# Shaping a nanobody against a TSR2 homolog

The starting design is a nanobody (VHH) of 115 residues that lies across a mostly helical face of its target, the pre-rRNA-processing protein TSR2 homolog from Strongyloidea. Every structure and outcome described here is computed, and none rests on a binding measurement.

Target sequence: MASETVYPQEWKQVVDRVIVSWSGYQLGVDFSSGGPETLAKDEWFKEVVAEYIFTARGLKAEDLEDWLNNVLYTEFNLILEDDSVYPTAVFFLEALGYV

Starting design: QVQLVESGGGLVQAGGSLRLSCAASGFTSPILLMAWYRQAPGKEREWVAAIRWSLGTTKYADSVKGRFTISRDNAKNTVYLQMNSLKPEDTAVYYCYVLSANIYWGQGTQVTVSA

This is the structural model for those sequences.
Amino acid sequence: MASETVYPQEWKQVVDRVIVSWSGYQLGVDFSSGGPETLAKDEWFKEVVAEYIFTARGLKAEDLEDWLNNVLYTEFNLILEDDSVYPTAVFFLEALGYV
Amino acid sequence: QVQLVESGGGLVQAGGSLRLSCAASGFTSPILLMAWYRQAPGKEREWVAAIRWSLGTTKYADSVKGRFTISRDNAKNTVYLQMNSLKPEDTAVYYCYVLSANIYWGQGTQVTVSA
Repeated sequence: MASETVYPQEWKQVVDRVIVSWSGYQLGVDFSSGGPETLAKDEWFKEVVAEYIFTARGLKAEDLEDWLNNVLYTEFNLILEDDSVYPTAVFFLEALGYV
Repeated sequence: QVQLVESGGGLVQAGGSLRLSCAASGFTSPILLMAWYRQAPGKEREWVAAIRWSLGTTKYADSVKGRFTISRDNAKNTVYLQMNSLKPEDTAVYYCYVLSANIYWGQGTQVTVSA
């Protein structure tokens, strides 16, 4: 019995690979920056990123950057000062075009 | 004009139960996830449970697994937290949380568990 999602599994795989390769984010996870439940938050973060990007209409890189920064700050107490959030947002939106 | 209306908090003896509700209205973007957080006096706000809005899948903090159940009523845009086998350490202000195109927090409802 398949779980119903609003996005294809191949899109989720892309999102997972991007996030796993995202060094600033992964350092925050490694340091438990979201507190004792950081790993559980990491699991649902990947899911909501996949859903939001796939289902939003007219999403621009700046909008996605703002959304990512808001979630990273609120959930992971994380502000990425390596300027990686915008290029990551651009990469997500470009990758969505090939799915 | 997004609104979150929380209810169900109160005073209960250890071992007792409470059911929290949070009704969400005024959203123009899809709700991605609803959750409950709590903050005890002198402590940082901590995540308790979450439910994916479209899928209904749930996740729980280790400290509440087996005792708390998060559920939803999509027709009413309402999330619930059934809290059973309550312990004094569950005493906190419980906050409704909604992740959509923005993040929204409820005003909080007090839960007090007496020994």

Residues are numbered sequentially along each chain, with no antibody numbering scheme. Among the nanobody's loops, CDR1 and CDR3 bring L32, L33 and L99 against a hydrophobic patch formed by the target's W44, V48, Y52 and W67. CDR2 faces an acidic stretch, where R52 forms salt bridges with the target's E47 and E51, and K59 with its E43. The framework takes part too: W47 rests against the target's E37, A40 and K41, and Y37 hydrogen-bonds to its E75.

Every edit is made in the binder, and each variant is built on and compared with the best design so far.

## The tip of CDR2 and the flanks of CDR3

Once W53H is made in CDR2, the binder is predicted to grip the target far more loosely than the starting design does. W53 has no steady contact with the target, yet the histidine variant cannot be placed with confidence. The contacts do not explain this, though the large ring may support the loop's shape. W53 stays.

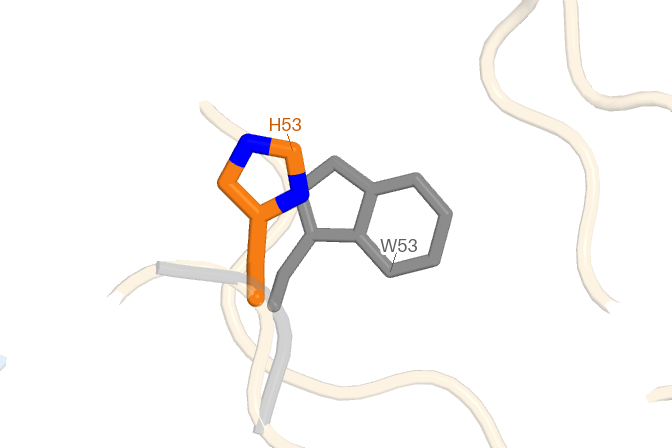
W53H laid onto the earlier design's pose, with the old side chain gray and the new one orange; target residues, blue in these close-ups, are too distant to be drawn. Dashes in these pictures mark polar contacts in a single prediction; the text counts only contacts that most of the models share.

The modelled interface after S54I in CDR2 and A101M in CDR3 is plausibly much less stable. Beforehand, S54 hydrogen-bonds to the target's E51, and A101 grazes its Y52 and W67. Both replacements are bulkier and nonpolar, and isoleucine has no hydroxyl to offer the glutamate. With no reliable pose for the variant, neither edit can be singled out, and both are dropped.

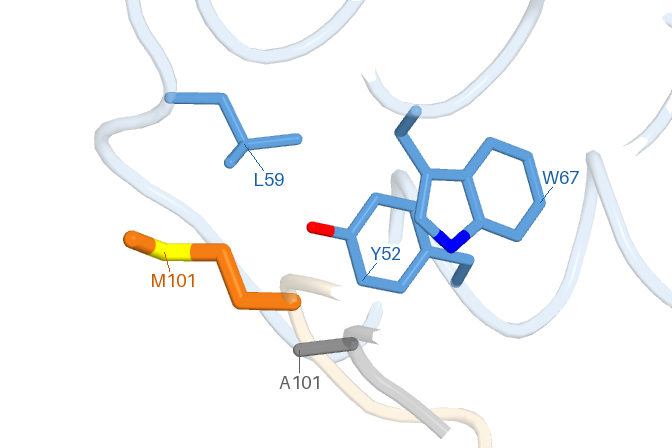
A101M beside the target's Y52, L59 and W67.

As a result of L55R in CDR2 and Y97H in CDR3, predicted affinity increases. L55 lies against the target's E4 and T5, whereas arginine brushes a longer stretch of that N-terminal segment, from A2 to Y7. H97 keeps the tyrosine's hydrogen bond to the target's E75 with a smaller ring. Added positive charge may suit this acidic surface, although no new salt bridge appears and the two edits are not separated. Both are carried forward.

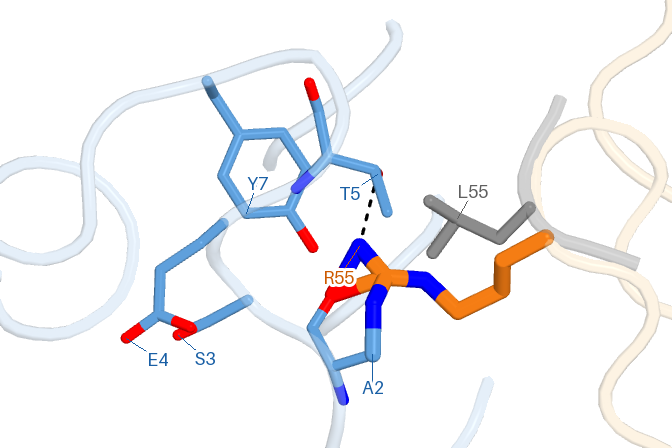
L55R near the target's A2, S3, E4, T5 and Y7.

## The hydrophobic patch and its acidic border

In this binder, L33M in CDR1 with L99W in CDR3 is predicted to reduce binding sharply. M33 keeps the leucine's contact with the target's W44 but loses V48. W99 gives up the target's W44, keeps V48 and W67, and reaches V71 and E75, hydrogen-bonding to the latter. Elsewhere the binder's K59 gains a contact, while R52 and I103 each lose one. The bulky indole may shift a closely fitted surface, though the methionine could also be responsible. Both leucines stay.

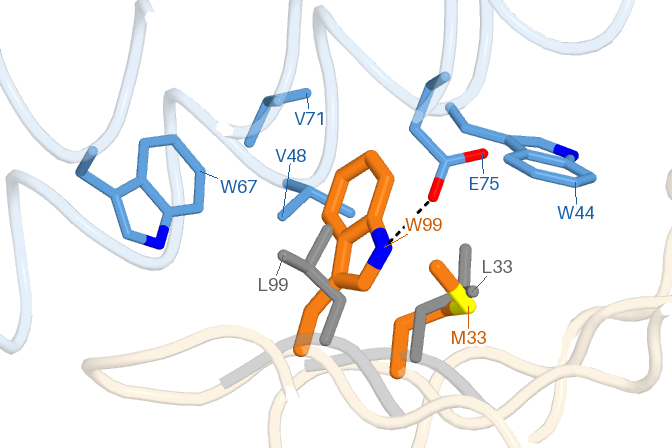
L99W and L33M among the target's W44, V48, W67, V71 and E75.

For K59Y in CDR2, the computed call is better. Lysine forms a salt bridge with the target's E43. Tyrosine gives that up, but lies against both E43 and W44 and hydrogen-bonds to E47. As this edit is made alone, the gain belongs to it. A ring with a polar tip appears to suit a spot where aromatic and acidic residues meet, and Y59 joins the best design so far.

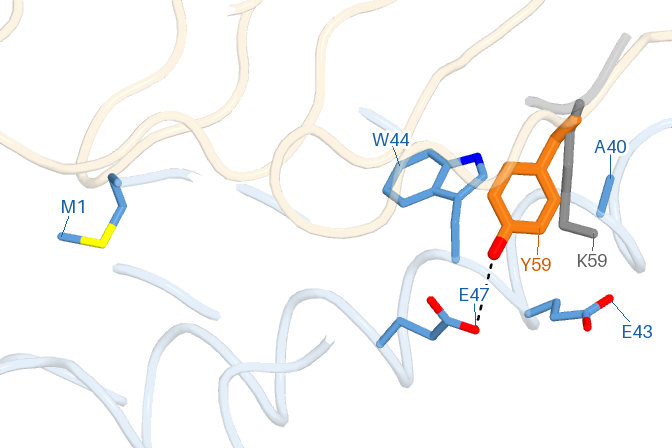
K59Y with the target's A40, E43, W44 and E47.

Once P30V in CDR1 and R52F in CDR2 are made, the binder is expected to hold the target more loosely than the best design so far. Position 30 has no lasting target contact with either side chain. F52 adds packing against the target's W44 but cannot keep the arginine's salt bridges to E47 and E51. The binder's R55 takes over the bridge to E51, while Y59 loses its hydrogen bond to E47. A nonpolar ring may sit poorly beside that glutamate, or losing proline may loosen CDR1. Neither edit is kept.

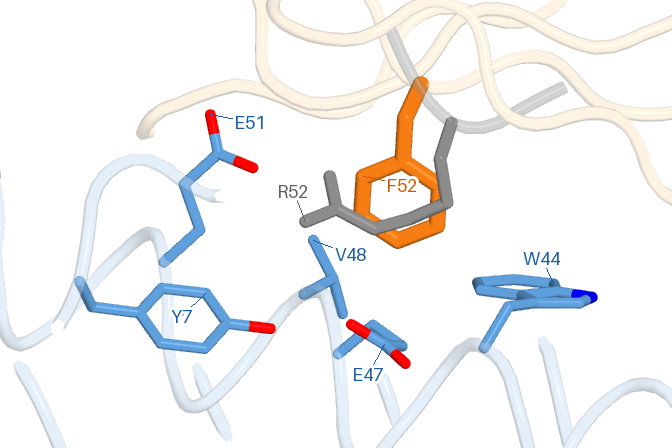
R52F facing the target's W44, E47, V48 and E51.

The modelled interface after R52T in CDR2 and A101K in CDR3 is plausibly more stable. Threonine also forfeits the salt bridges, so they are evidently dispensable, but its small polar side chain hydrogen-bonds to the target's E47. K101 only skims the target's Y52 and W67, where alanine rested against Y52. The binder's R55 now meets the target's E47, and L99 meets W44. The pair may allow a closer fit while preserving net charge, and both edits are carried forward.

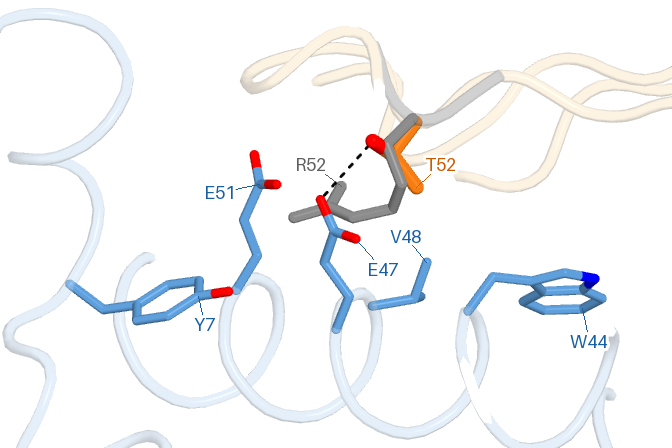
R52T near the target's W44, E47, V48 and E51.

As a result of S54K in CDR2 and L99I in CDR3, predicted affinity rises. K54 trades the serine's hydrogen bond with the target's E51 for packing against V6. Position 99 moves from the target's W44, V48 and V71 to W44 and E75. In the framework, Y37 gains a hydrogen bond to the target's K41 and W105 settles against T74, while R55 in CDR2 eases away from E47. A differently branched side chain of the same size may seat the framework better, and the extra positive charge may also help. Both edits enter the best design so far.

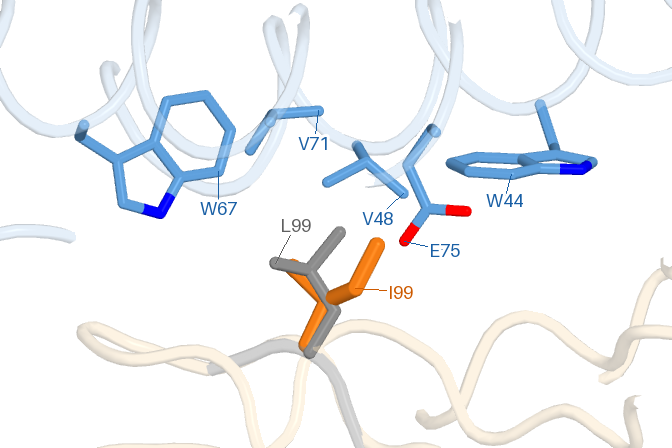
L99I among the target's W44, V48, W67, V71 and E75.

## CDR3 at W67 and CDR2 at W44

In this binder, S100P in CDR3 is predicted to weaken binding greatly. The backbone hydrogen bond from position 100 to the target's W67 survives, and the binder's R55 and I99 even gain contacts. The contacts therefore do not explain the loss. Proline restricts the backbone and removes the serine hydroxyl, either of which might disturb the loop. S100 stays.

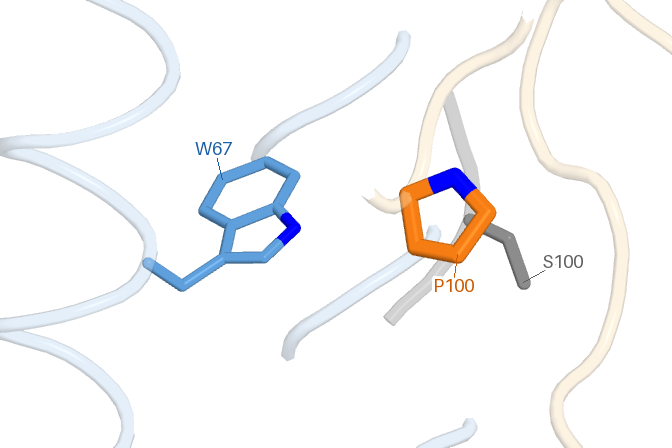
S100P next to the target's W67.

For A50G with Y59W, both in CDR2, the computed call is no real difference. Glycine gives up the alanine's faint contact with the target's W44. W59 spreads over the target's A40, E43, W44 and E47, and hydrogen-bonds to E43 in place of E47. Tryptophan thus seems able to do the tyrosine's job, although the two edits could be offsetting each other. The best design so far is unchanged.

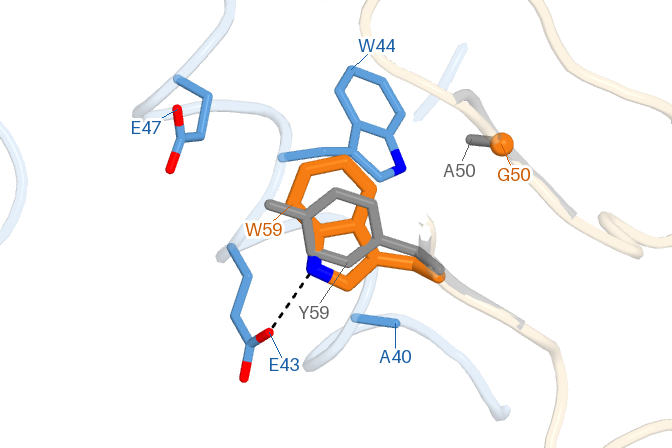
Y59W and A50G with the target's A40, E43, W44 and E47.

Once S100I and I103T are made in CDR3, the binder is predicted to grip far more weakly. I100 retains the backbone bond to the target's W67. I103 spans the target's N70, V71 and T74, whereas threonine reaches only T74, adding a hydrogen bond there. That bond may be poor compensation for the lost nonpolar packing, but the change at position 100 could also account for the result. Both edits are discarded.

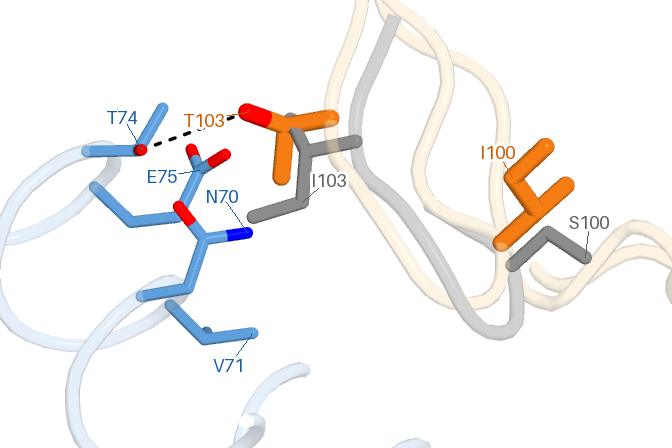
I103T and S100I near the target's N70, V71, T74 and E75.

The modelled interface after Y59L in CDR2 and S100G in CDR3 is plausibly far less stable. Leucine still touches the target's E43 and W44 but cannot hydrogen-bond to E47. Glycine keeps the backbone bond to the target's W67, while the binder's L32 loses its contact with that residue. A missing polar group at 59 and a more flexible CDR3 could each contribute. Y59 and S100 remain.

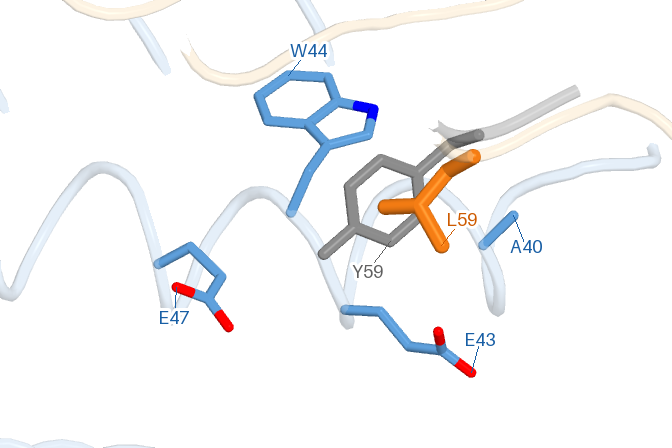
Y59L with the target's A40, E43, W44 and E47.

As a result of K101W and I103E in CDR3, predicted affinity falls steeply. K101 lightly touches the target's Y52 and W67, and I103 covers its N70, V71 and T74. The variant has no trustworthy pose, so its new contacts are unknown. Glutamate would bring negative charge to a partly nonpolar spot near the target's E75, and tryptophan may crowd its neighbours. Neither edit is kept.

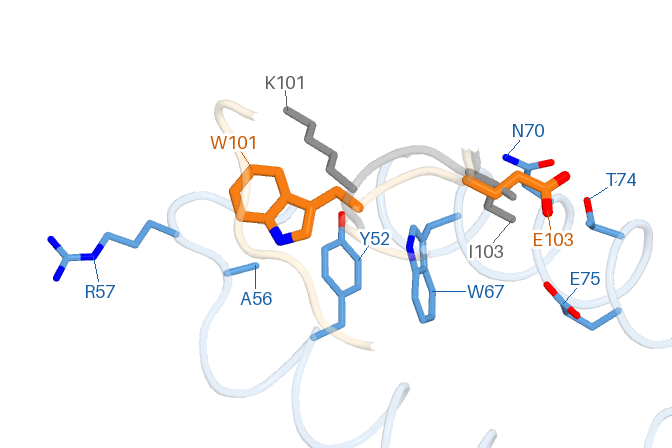
I103E and K101W laid onto the earlier design's pose, near the target's Y52, W67, N70, T74 and E75.

## CDR1 and the edges of the interface

In this binder, I31V in CDR1 with I99A in CDR3 is expected to reduce binding severely. Valine loses the isoleucine's slight contact with the target's E51. A99 no longer reaches the target's W44 or E75, and the binder's Y37 loses its hydrogen bond to K41. A gap at position 99 is the likelier cause, though the edit is not tested alone. Both isoleucines stay.

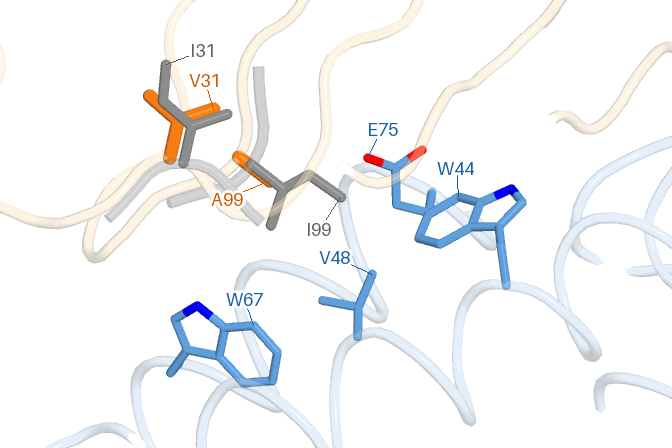
I99A and I31V with the target's W44, V48, W67 and E75.

For R55A with T57I, both in CDR2, the computed call is about the same. R55 brushes the target's N-terminal segment and E47, and T57 just reaches E47. Both replacements lie against the target's A2 instead. This edge seems tolerant, and the arginine's charge does not appear essential. The edits are not carried forward.

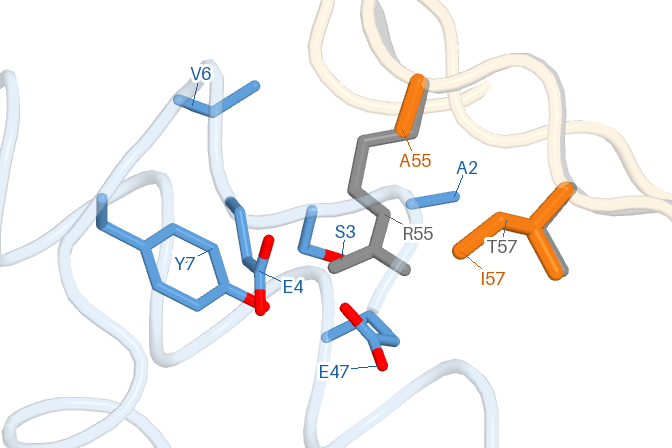
R55A and T57I near the target's A2, S3, E4, V6, Y7 and E47.

Once L32V in CDR1 and S100K in CDR3 are made, the binder is predicted to hold the target much more loosely. The shorter valine keeps the target's V48, E51 and Y52 but falls short of W67. K100 preserves the backbone bond to W67, and the binder's A50 gains packing against the target's W44. Poorer coverage of W67 may matter, but every variant that replaces S100 fares badly, so valine cannot take the blame alone. Both edits are dropped.

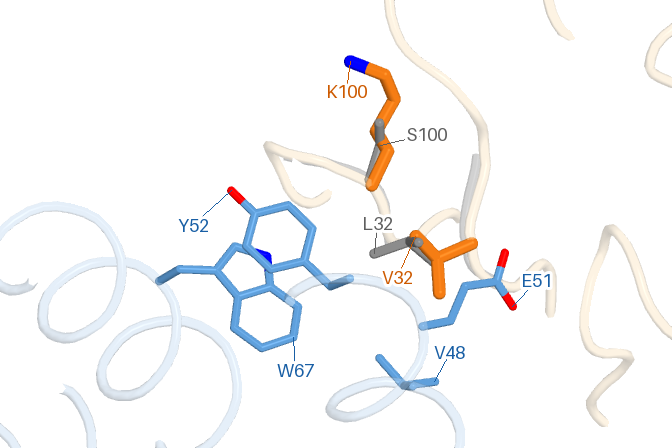
L32V and S100K with the target's V48, E51, Y52 and W67.

The modelled interface after R55N and Y59L, both in CDR2, is plausibly less stable. N55 exchanges the arginine's light contacts for packing against the target's T5 and E47 and hydrogen bonds to Y7 and E47. The binder's K54 and T57 also gain contacts. However, L59 again lacks the bond to the target's E47, and the framework links from Y37 to K41 and from W105 to T74 disappear. New bonds at the edge apparently do not make up for these losses, and neither edit is kept.

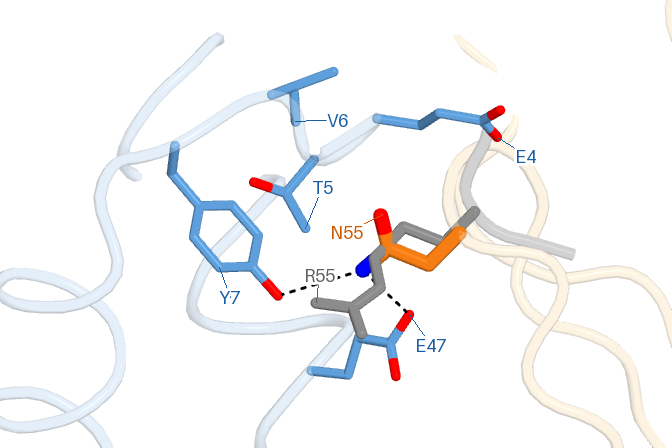
R55N near the target's E4, T5, V6, Y7 and E47.

## What the target wants from a binder

The best design overall carries R52T, S54K, L55R, K59Y, Y97H, L99I and A101K. It is predicted to bind far better than the starting design, and its interface is modelled with confidence.

Final design: QVQLVESGGGLVQAGGSLRLSCAASGFTSPILLMAWYRQAPGKEREWVAAITWKRGTTYYADSVKGRFTISRDNAKNTVYLQMNSLKPEDTAVYYCHVISKNIYWGQGTQVTVSA

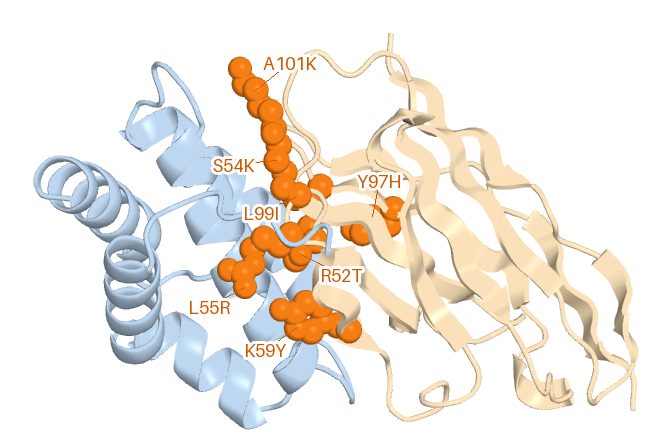
The whole final complex, with the target pale blue, the binder pale orange and the side chains that differ from the start as orange spheres.

The predictions favor medium-sized aliphatic side chains over the target's nonpolar surface: binder L32 and L33 across W44, V48, Y52 and W67, I99 against W44, and I103 along N70, V71 and T74. Variants that shrink, enlarge or add polarity to these residues all fare worse, though each carries a second edit.

Along the target's E43 and E47, the predictions favor an aromatic side chain that can hydrogen-bond at binder position 59, the only gain traced to a single edit. A small polar threonine fits at 52, and the starting salt bridges need not be preserved. The binder's Y37 and H97 supply hydrogen bonds to the target's E75, with W47 and W105 adding framework packing. Lysines at 54 and 101 belong to favorable pairs of edits, while 55 and 57 appear to allow some freedom.

The predictions argue against replacing the binder's S100 or W53, although contacts explain the importance of neither. They also suggest avoiding leucine at 59, phenylalanine at 52, and large nonpolar residues at 101 or negative charge at 103, on the weaker evidence of paired edits. Throughout, they favor a well-fitted core over additional contacts at its margins.